Interviewer: The target is a bacterial HIT domain-containing protein, with this sequence: MQNVIYKDRDIYIEKQESQIPWLKIFTTEPYKELGDLPKELRVRLWDIYDIVESEMKSYYKPTKINMASFANIVSRVHIHVMARFEDDSHYPNPMWGEKLREATIELPDDKEFFERLVKALNS

The starting nanobody, numbered sequentially along its chain, is: QVQLVEYGGGSVQAGGYLRLSCVASGSDLSNYNRGWYRQAPGKERELVASIFPGGFAEYADSVKGRFTISRDNAKNTVYLQMNSLKPEDTAVYYCAASLLVSGPPDYWGQGTQVTVSS

Modelled complex:
Amino acid sequence: MQNVIYKDRDIYIEKQESQIPWLKIFTTEPYKELGDLPKELRVRLWDIYDIVESEMKSYYKPTKINMASFANIVSRVHIHVMARFEDDSHYPNPMWGEKLREATIELPDDKEFFERLVKALNS
Amino acid sequence: QVQLVEYGGGSVQAGGYLRLSCVASGSDLSNYNRGWYRQAPGKERELVASIFPGGFAEYADSVKGRFTISRDNAKNTVYLQMNSLKPEDTAVYYCAASLLVSGPPDYWGQGTQVTVSS
Repeated sequence: MQNVIYKDRDIYIEKQESQIPWLKIFTTEPYKELGDLPKELRVRLWDIYDIVESEMKSYYKPTKINMASFANIVSRVHIHVMARFEDDSHYPNPMWGEKLREATIELPDDKEFFERLVKALNS
Repeated sequence: QVQLVEYGGGSVQAGGYLRLSCVASGSDLSNYNRGWYRQAPGKERELVASIFPGGFAEYADSVKGRFTISRDNAKNTVYLQMNSLKPEDTAVYYCAASLLVSGPPDYWGQGTQVTVSS
């Protein structure tokens, strides 16, 4: 598991390499569909999403947070959380859509973000 | 500055047991992943066990069922209980701490020798 920044019994979070801040939240045990999750795990997954969204917003100040669940390639439940900017390479297209411009987004240090996120997840 | 110090290494006969401890100082590592690595002569350092802030643990296949990792955050300490020791467990054991789960650890201990004789 490369780029895993947080893991507990229920979920783990991977960093996706990109010009924008981009995390993936996985259930630790694999499930095929979101509907297959035990109720308690589904609630926990949303609680984790809420924390990730909040920390991304406060730290990166993006135009918008995008959330998506596909799992066609890595065929197990995971949620993408992306901090989007009006001048990023794809905005307003989803990151899987057509690239609209060459972009370099100046971002603060991601190591500090990860420290804040891990502390929030363990509170 | 963060320091990790291993204790509990030594010599034991095959089938025996040892308990290692790793005491951290200089910062509270409660939010860190803690782990044990080992390195036998002429081999690469390998992960033996890791434990996450919430107590979830993972093990290398070669030690699963024989070794148990645990942590005591109040003492900033992680332990490795090694049961049913085999000569192939002979190595220098290093503790490590990482904020991120993957990638190289942020901090390493100096290592403690474990020797298991037939």

Designer: None of these binders has been made or tested; every structure and binding effect is a prediction.

Interviewer: What does G55D do in the binder's CDR2?

Designer: Predicted affinity is higher, so we keep it. Gly55 has no steady contact with the target, and Asp55 only grazes the target's Arg9. A negative charge near that arginine may help, but contacts also shift elsewhere: the binder's Phe56 reaches Thr28, its Val101 gains a backbone hydrogen bond with Ile5, and its Leu100 loses touch with Ile5. The cause may be indirect.

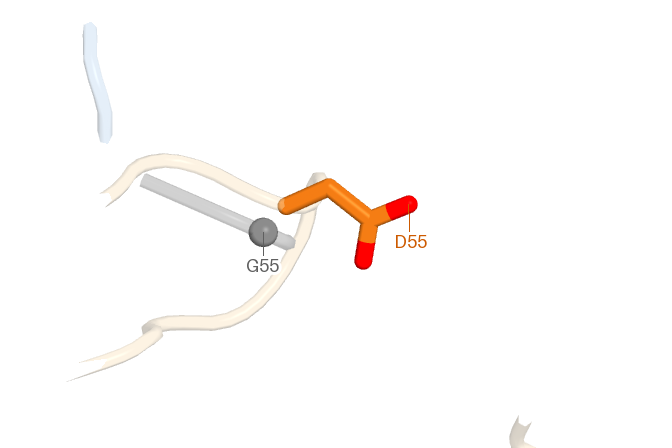
G55D, with no target residue near enough to draw; close-ups show old side chains in gray, new ones in orange and target residues in blue. In every panel, a dashed line is a polar contact in that particular model; only those that persist from model to model count as bonds in the text.

Interviewer: What about P53L, in the same loop?

Designer: Predicted affinity is about the same. Pro53 rests against the target's Asn122, and leucine adds contact with Tyr6. However, the binder's Asn31 loses a backbone hydrogen bond to Asn122, so gains and losses may cancel. Proline stays.

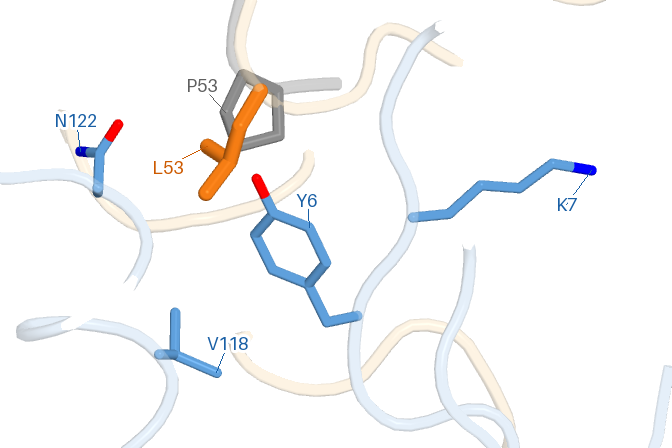
P53L beside the target's Tyr6, Lys7, Val118 and Asn122.

Interviewer: And N31G, in CDR1?

Designer: It is predicted to bind about as tightly as the best design so far. Glycine gives up the packing against the target's Asn122 but still hydrogen bonds to it through the backbone. The asparagine side chain seems to add little, though the substitution offers no gain and is not adopted.

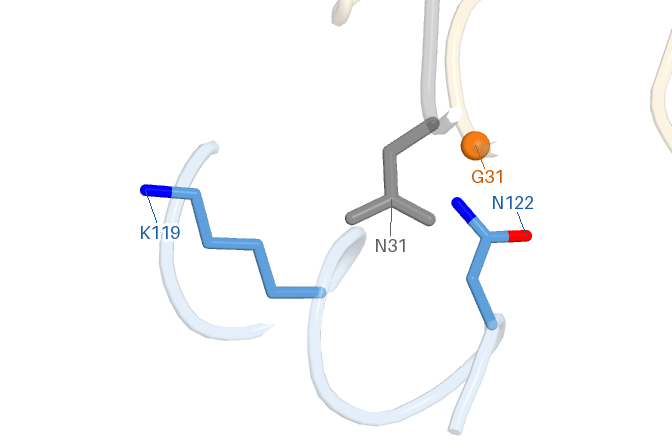
N31G with the target's Lys119 and Asn122.

Interviewer: How does F56Q fare in CDR2?

Designer: This variant is predicted to bind much more weakly. The Phe56 ring lies against the target's Lys7, Asp8, Arg9 and Thr28. Glutamine keeps the first three and adds a backbone hydrogen bond with Lys7, but it loses Thr28 and the pose shifts. A flexible amide is probably a poor replacement for a flat ring against long lysine and arginine side chains.

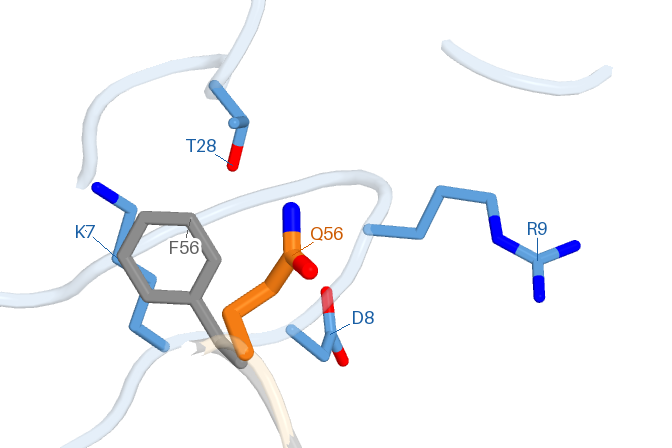
F56Q with the target's Lys7, Asp8, Arg9 and Thr28, the old binder laid onto the new pose.

Interviewer: What happens with F52L, nearby?

Designer: Predicted affinity is far lower. Phe52 lies against the target's Lys7, and with leucine the complex cannot be placed reliably, so there are no new contacts to read. Hydrophobicity alone seems insufficient. An aromatic face can both cover a lysine's carbon chain and attract its positive charge.

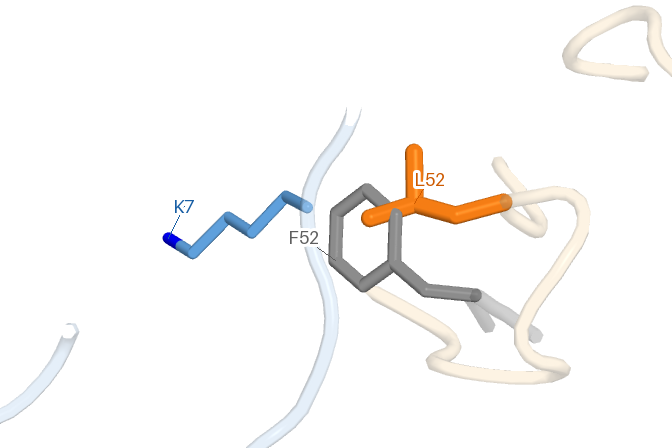
F52L next to the target's Lys7.

Interviewer: And F56S?

Designer: Again, much weaker binding is predicted, with no trustworthy pose. Serine is probably too short to cover the patch that Phe56 spans, from the target's Lys7 to Thr28. Like the glutamine variant, it points to the value of a ring here.

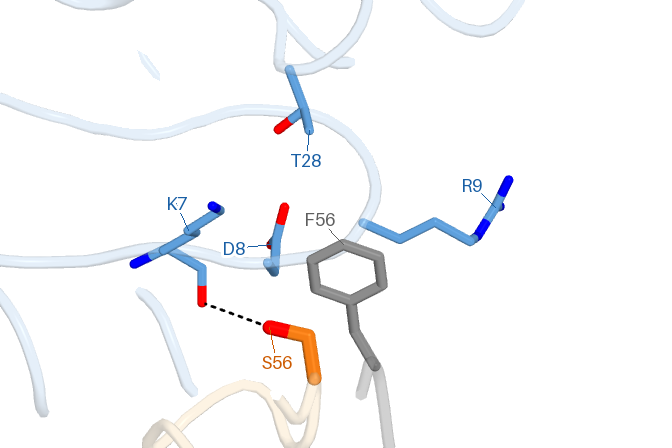
F56S with the target's Lys7, Asp8, Arg9 and Thr28.

Interviewer: What does E58I do, further along CDR2?

Designer: It leaves predicted affinity far lower. Glu58 lies against the target's Lys7 and forms a salt bridge with it. Isoleucine cannot pair with that charge, and the binder's position becomes uncertain. I infer that this lysine needs an acidic partner as well as aromatic cover.

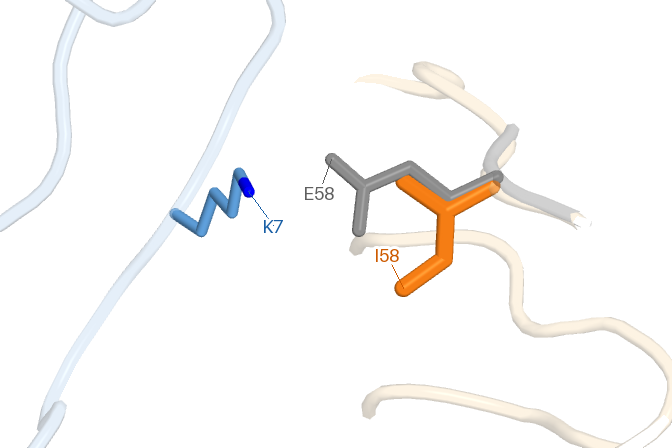
E58I near the target's Lys7, the variant laid onto the earlier design's pose.

Interviewer: How do G54R and F56Y do together in CDR2?

Designer: The pair is predicted to bind more tightly, and both join Asp55 in the best design so far. Gly54 offers only a backbone hydrogen bond to the target's Arg9. Arg54 keeps it, lies against Asp8, Arg9 and Arg44, and forms a salt bridge with Asp10, although it brings its positive charge close to both target arginines. Tyr56 preserves the ring and touches the same residues as phenylalanine. The new contacts mostly belong to Arg54, but neither substitution appears alone, so neither can take the credit.

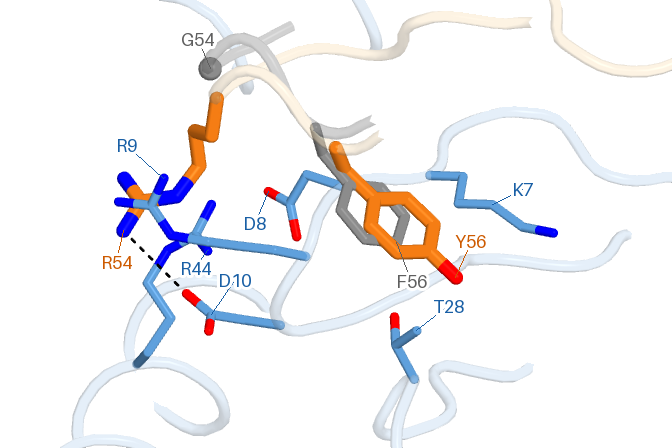
G54R and F56Y with the target's Lys7, Asp8, Arg9, Asp10, Thr28 and Arg44.

Interviewer: What about F52E?

Designer: Predicted affinity is much lower, and no dependable pose emerges. Glutamate could in principle pair with the target's Lys7, but it removes the ring that lies against that residue. Together with the leucine variant, this suggests that neither charge nor aliphatic bulk replaces the aromatic face.

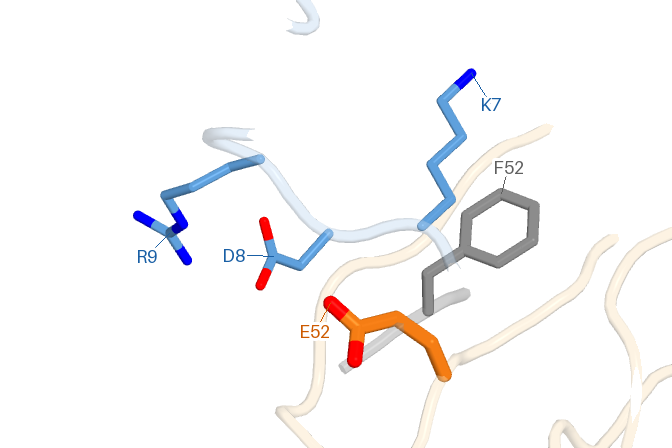
F52E with the target's Lys7, Asp8 and Arg9.

Interviewer: Moving to CDR3, what does L99I do?

Designer: Predicted affinity is essentially unchanged. Leucine and isoleucine both rest on Glu115 and Val118 in a target helix, which seems indifferent to where the side chain branches. Leu99 stays.

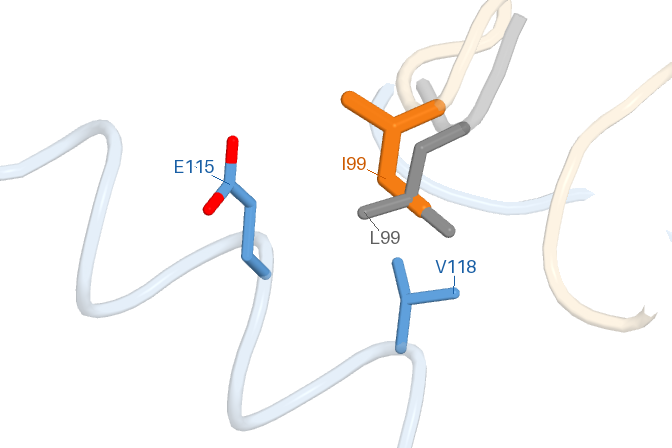
L99I against the target's Glu115 and Val118.

Interviewer: And P53I, back in CDR2?

Designer: That variant is predicted to bind more weakly. Pro53 now touches the target's Tyr6, and isoleucine adds Asn122, so the contacts do not explain the loss. Leucine was tolerated in an earlier design; perhaps branching right beside the backbone suits this loop less well.

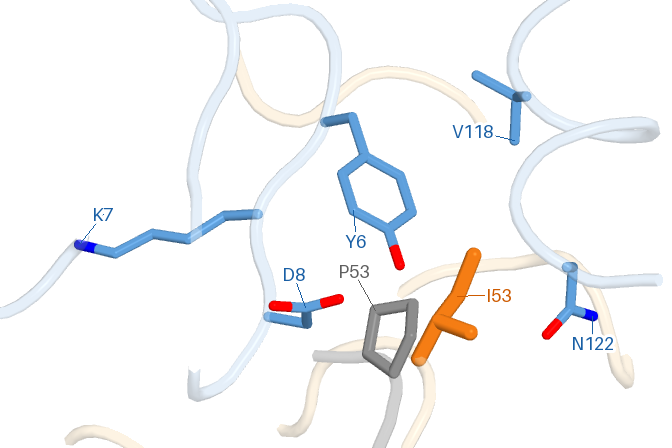
P53I with the target's Tyr6, Lys7, Asp8, Val118 and Asn122.

Interviewer: How does L99F fare?

Designer: There is no clear change in predicted affinity. Phenylalanine keeps leucine's contacts with the target's Glu115 and Val118 and also reaches Phe114. This site seems to accept hydrophobic side chains of several shapes without rewarding extra size, so leucine remains.

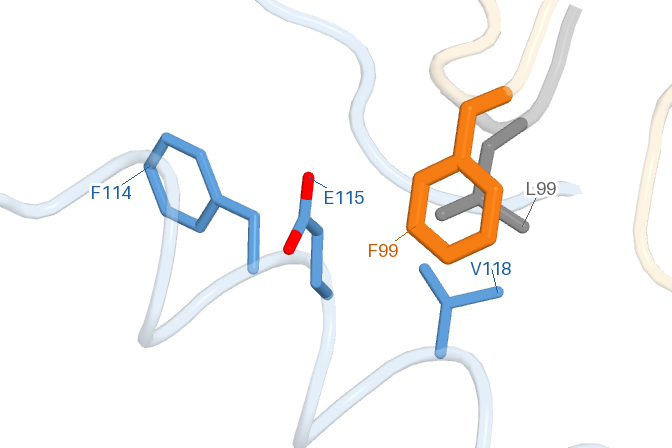
L99F with the target's Phe114, Glu115 and Val118.

Interviewer: What happens with P53A?

Designer: Predicted affinity is higher, and this becomes the best design so far. Alanine still touches the target's Tyr6 and adds a backbone-to-backbone hydrogen bond with Lys7. Proline has no amide hydrogen to donate. Leucine and isoleucine have one but do not form this bond, so alanine's small size may help the loop settle against the strand. The binder's Arg54 also loses its hydrogen bond to Arg9 and its salt bridge with Asp10, while escaping the nearby charge of Arg9.

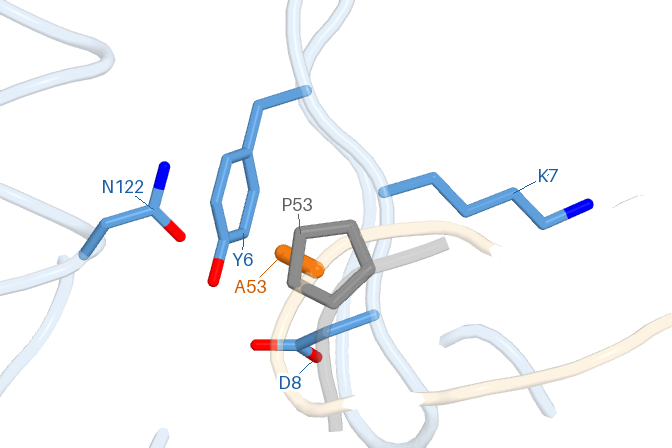
P53A with the target's Tyr6, Lys7, Asp8 and Asn122.

Interviewer: What about L100Y with S102G, both in CDR3?

Designer: Together they are predicted to bind more weakly. Tyr100 touches the target's Ile5 and Phe114, as leucine does. Ser102 rests on Gln2 and Val4 and hydrogen bonds to the Val4 backbone, whereas glycine merely brushes Met1 and Gln2. The binder's Val101 also loses its packing with Ile5 and Tyr6. A looser hold on the strand is a plausible cause, but the two substitutions cannot be separated.

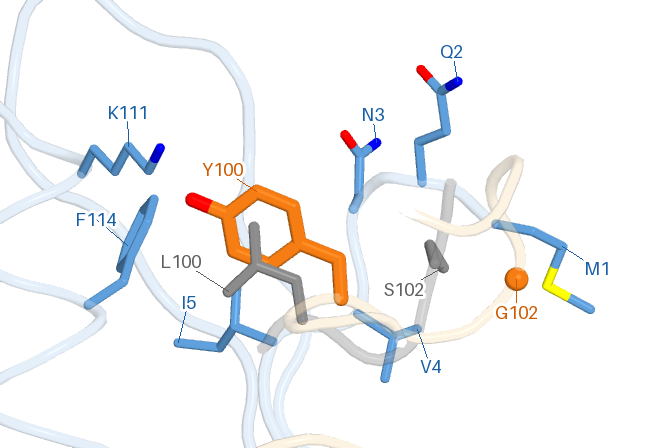
L100Y and S102G with the target's Met1 through Ile5, Lys111 and Phe114.

Interviewer: And A53K combined with L100I?

Designer: Predicted affinity is far lower. Lys53 keeps the contact with the target's Tyr6 and the backbone bond with Lys7, and it also reaches Asp8 and Asn122. Ile100 holds Ile5 but loses Phe114, and the binder's Val101 and Ser102 lose some packing too. Crowding at position 53, a poorer fit at position 100, or both could be responsible.

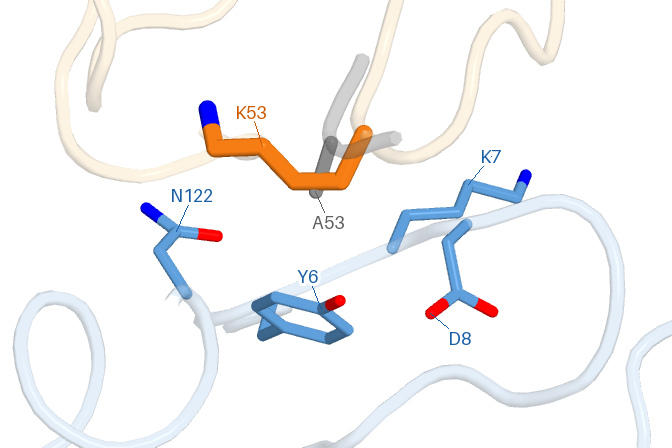
A53K with the target's Tyr6, Lys7, Asp8 and Asn122.

Interviewer: What does V101Y do in CDR3?

Designer: It is predicted to bind much more weakly. Val101 lies along the target's Val4 through Lys7, with a backbone hydrogen bond to Val4. Tyrosine bonds to Ile5 instead and no longer packs against it. The binder's Phe52 and Ala53 also lose their interactions with Lys7, and its Asn31 loses a hydrogen bond to Asn122. The larger ring probably disturbs how all three loops sit.

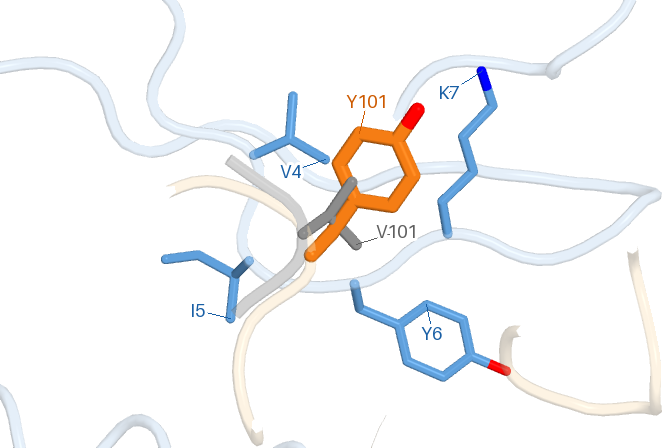
V101Y with the target's Val4, Ile5, Tyr6 and Lys7.

Interviewer: Which design comes out best overall?

Designer: The one carrying P53A, G54R, G55D and F56Y, all in CDR2. Its modelled interface is confident, and it is predicted to bind much more tightly than the start. Its sequence is: QVQLVEYGGGSVQAGGYLRLSCVASGSDLSNYNRGWYRQAPGKERELVASIFARDYAEYADSVKGRFTISRDNAKNTVYLQMNSLKPEDTAVYYCAASLLVSGPPDYWGQGTQVTVSS

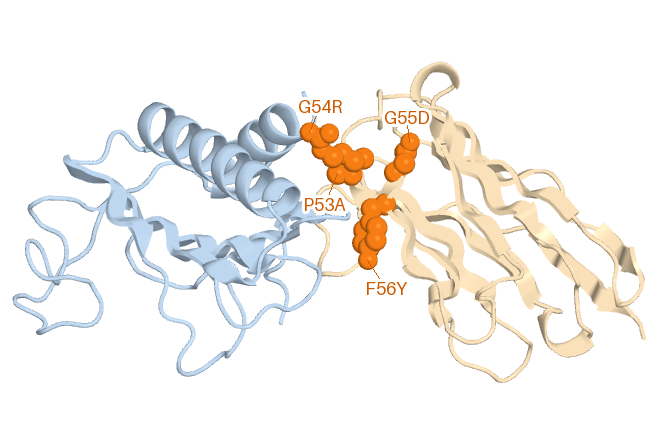
The final complex, with the target in pale blue, the binder in pale orange and side chains that differ from the start as orange spheres.

Interviewer: So what does this target want from a binder?

Designer: The predictions favor a hold on the target's stretch from Val4 to Arg9, centered on Lys7. Around that lysine, they favor aromatic rings at binder positions 52 and 56, glutamate at 58 for the salt bridge, and a small residue at 53 whose backbone can hydrogen bond. Aspartate at 55 helps. Arginine at 54, which pairs with the target's Asp8 in the final model, is supported only in combination with Tyr56.

In CDR3, they favor a compact valine at 101 and, less certainly, serine at 102, both bonding to the target's Val4 backbone, with leucine at 100 spanning Ile5 and Phe114. Position 99 accepts several hydrophobic side chains, and the side chain at 31 seems dispensable.

The things to avoid are losing either ring or the acid around Lys7, placing isoleucine at 53, and putting a bulky ring at 101. Extra contacts alone do not reliably raise predicted affinity.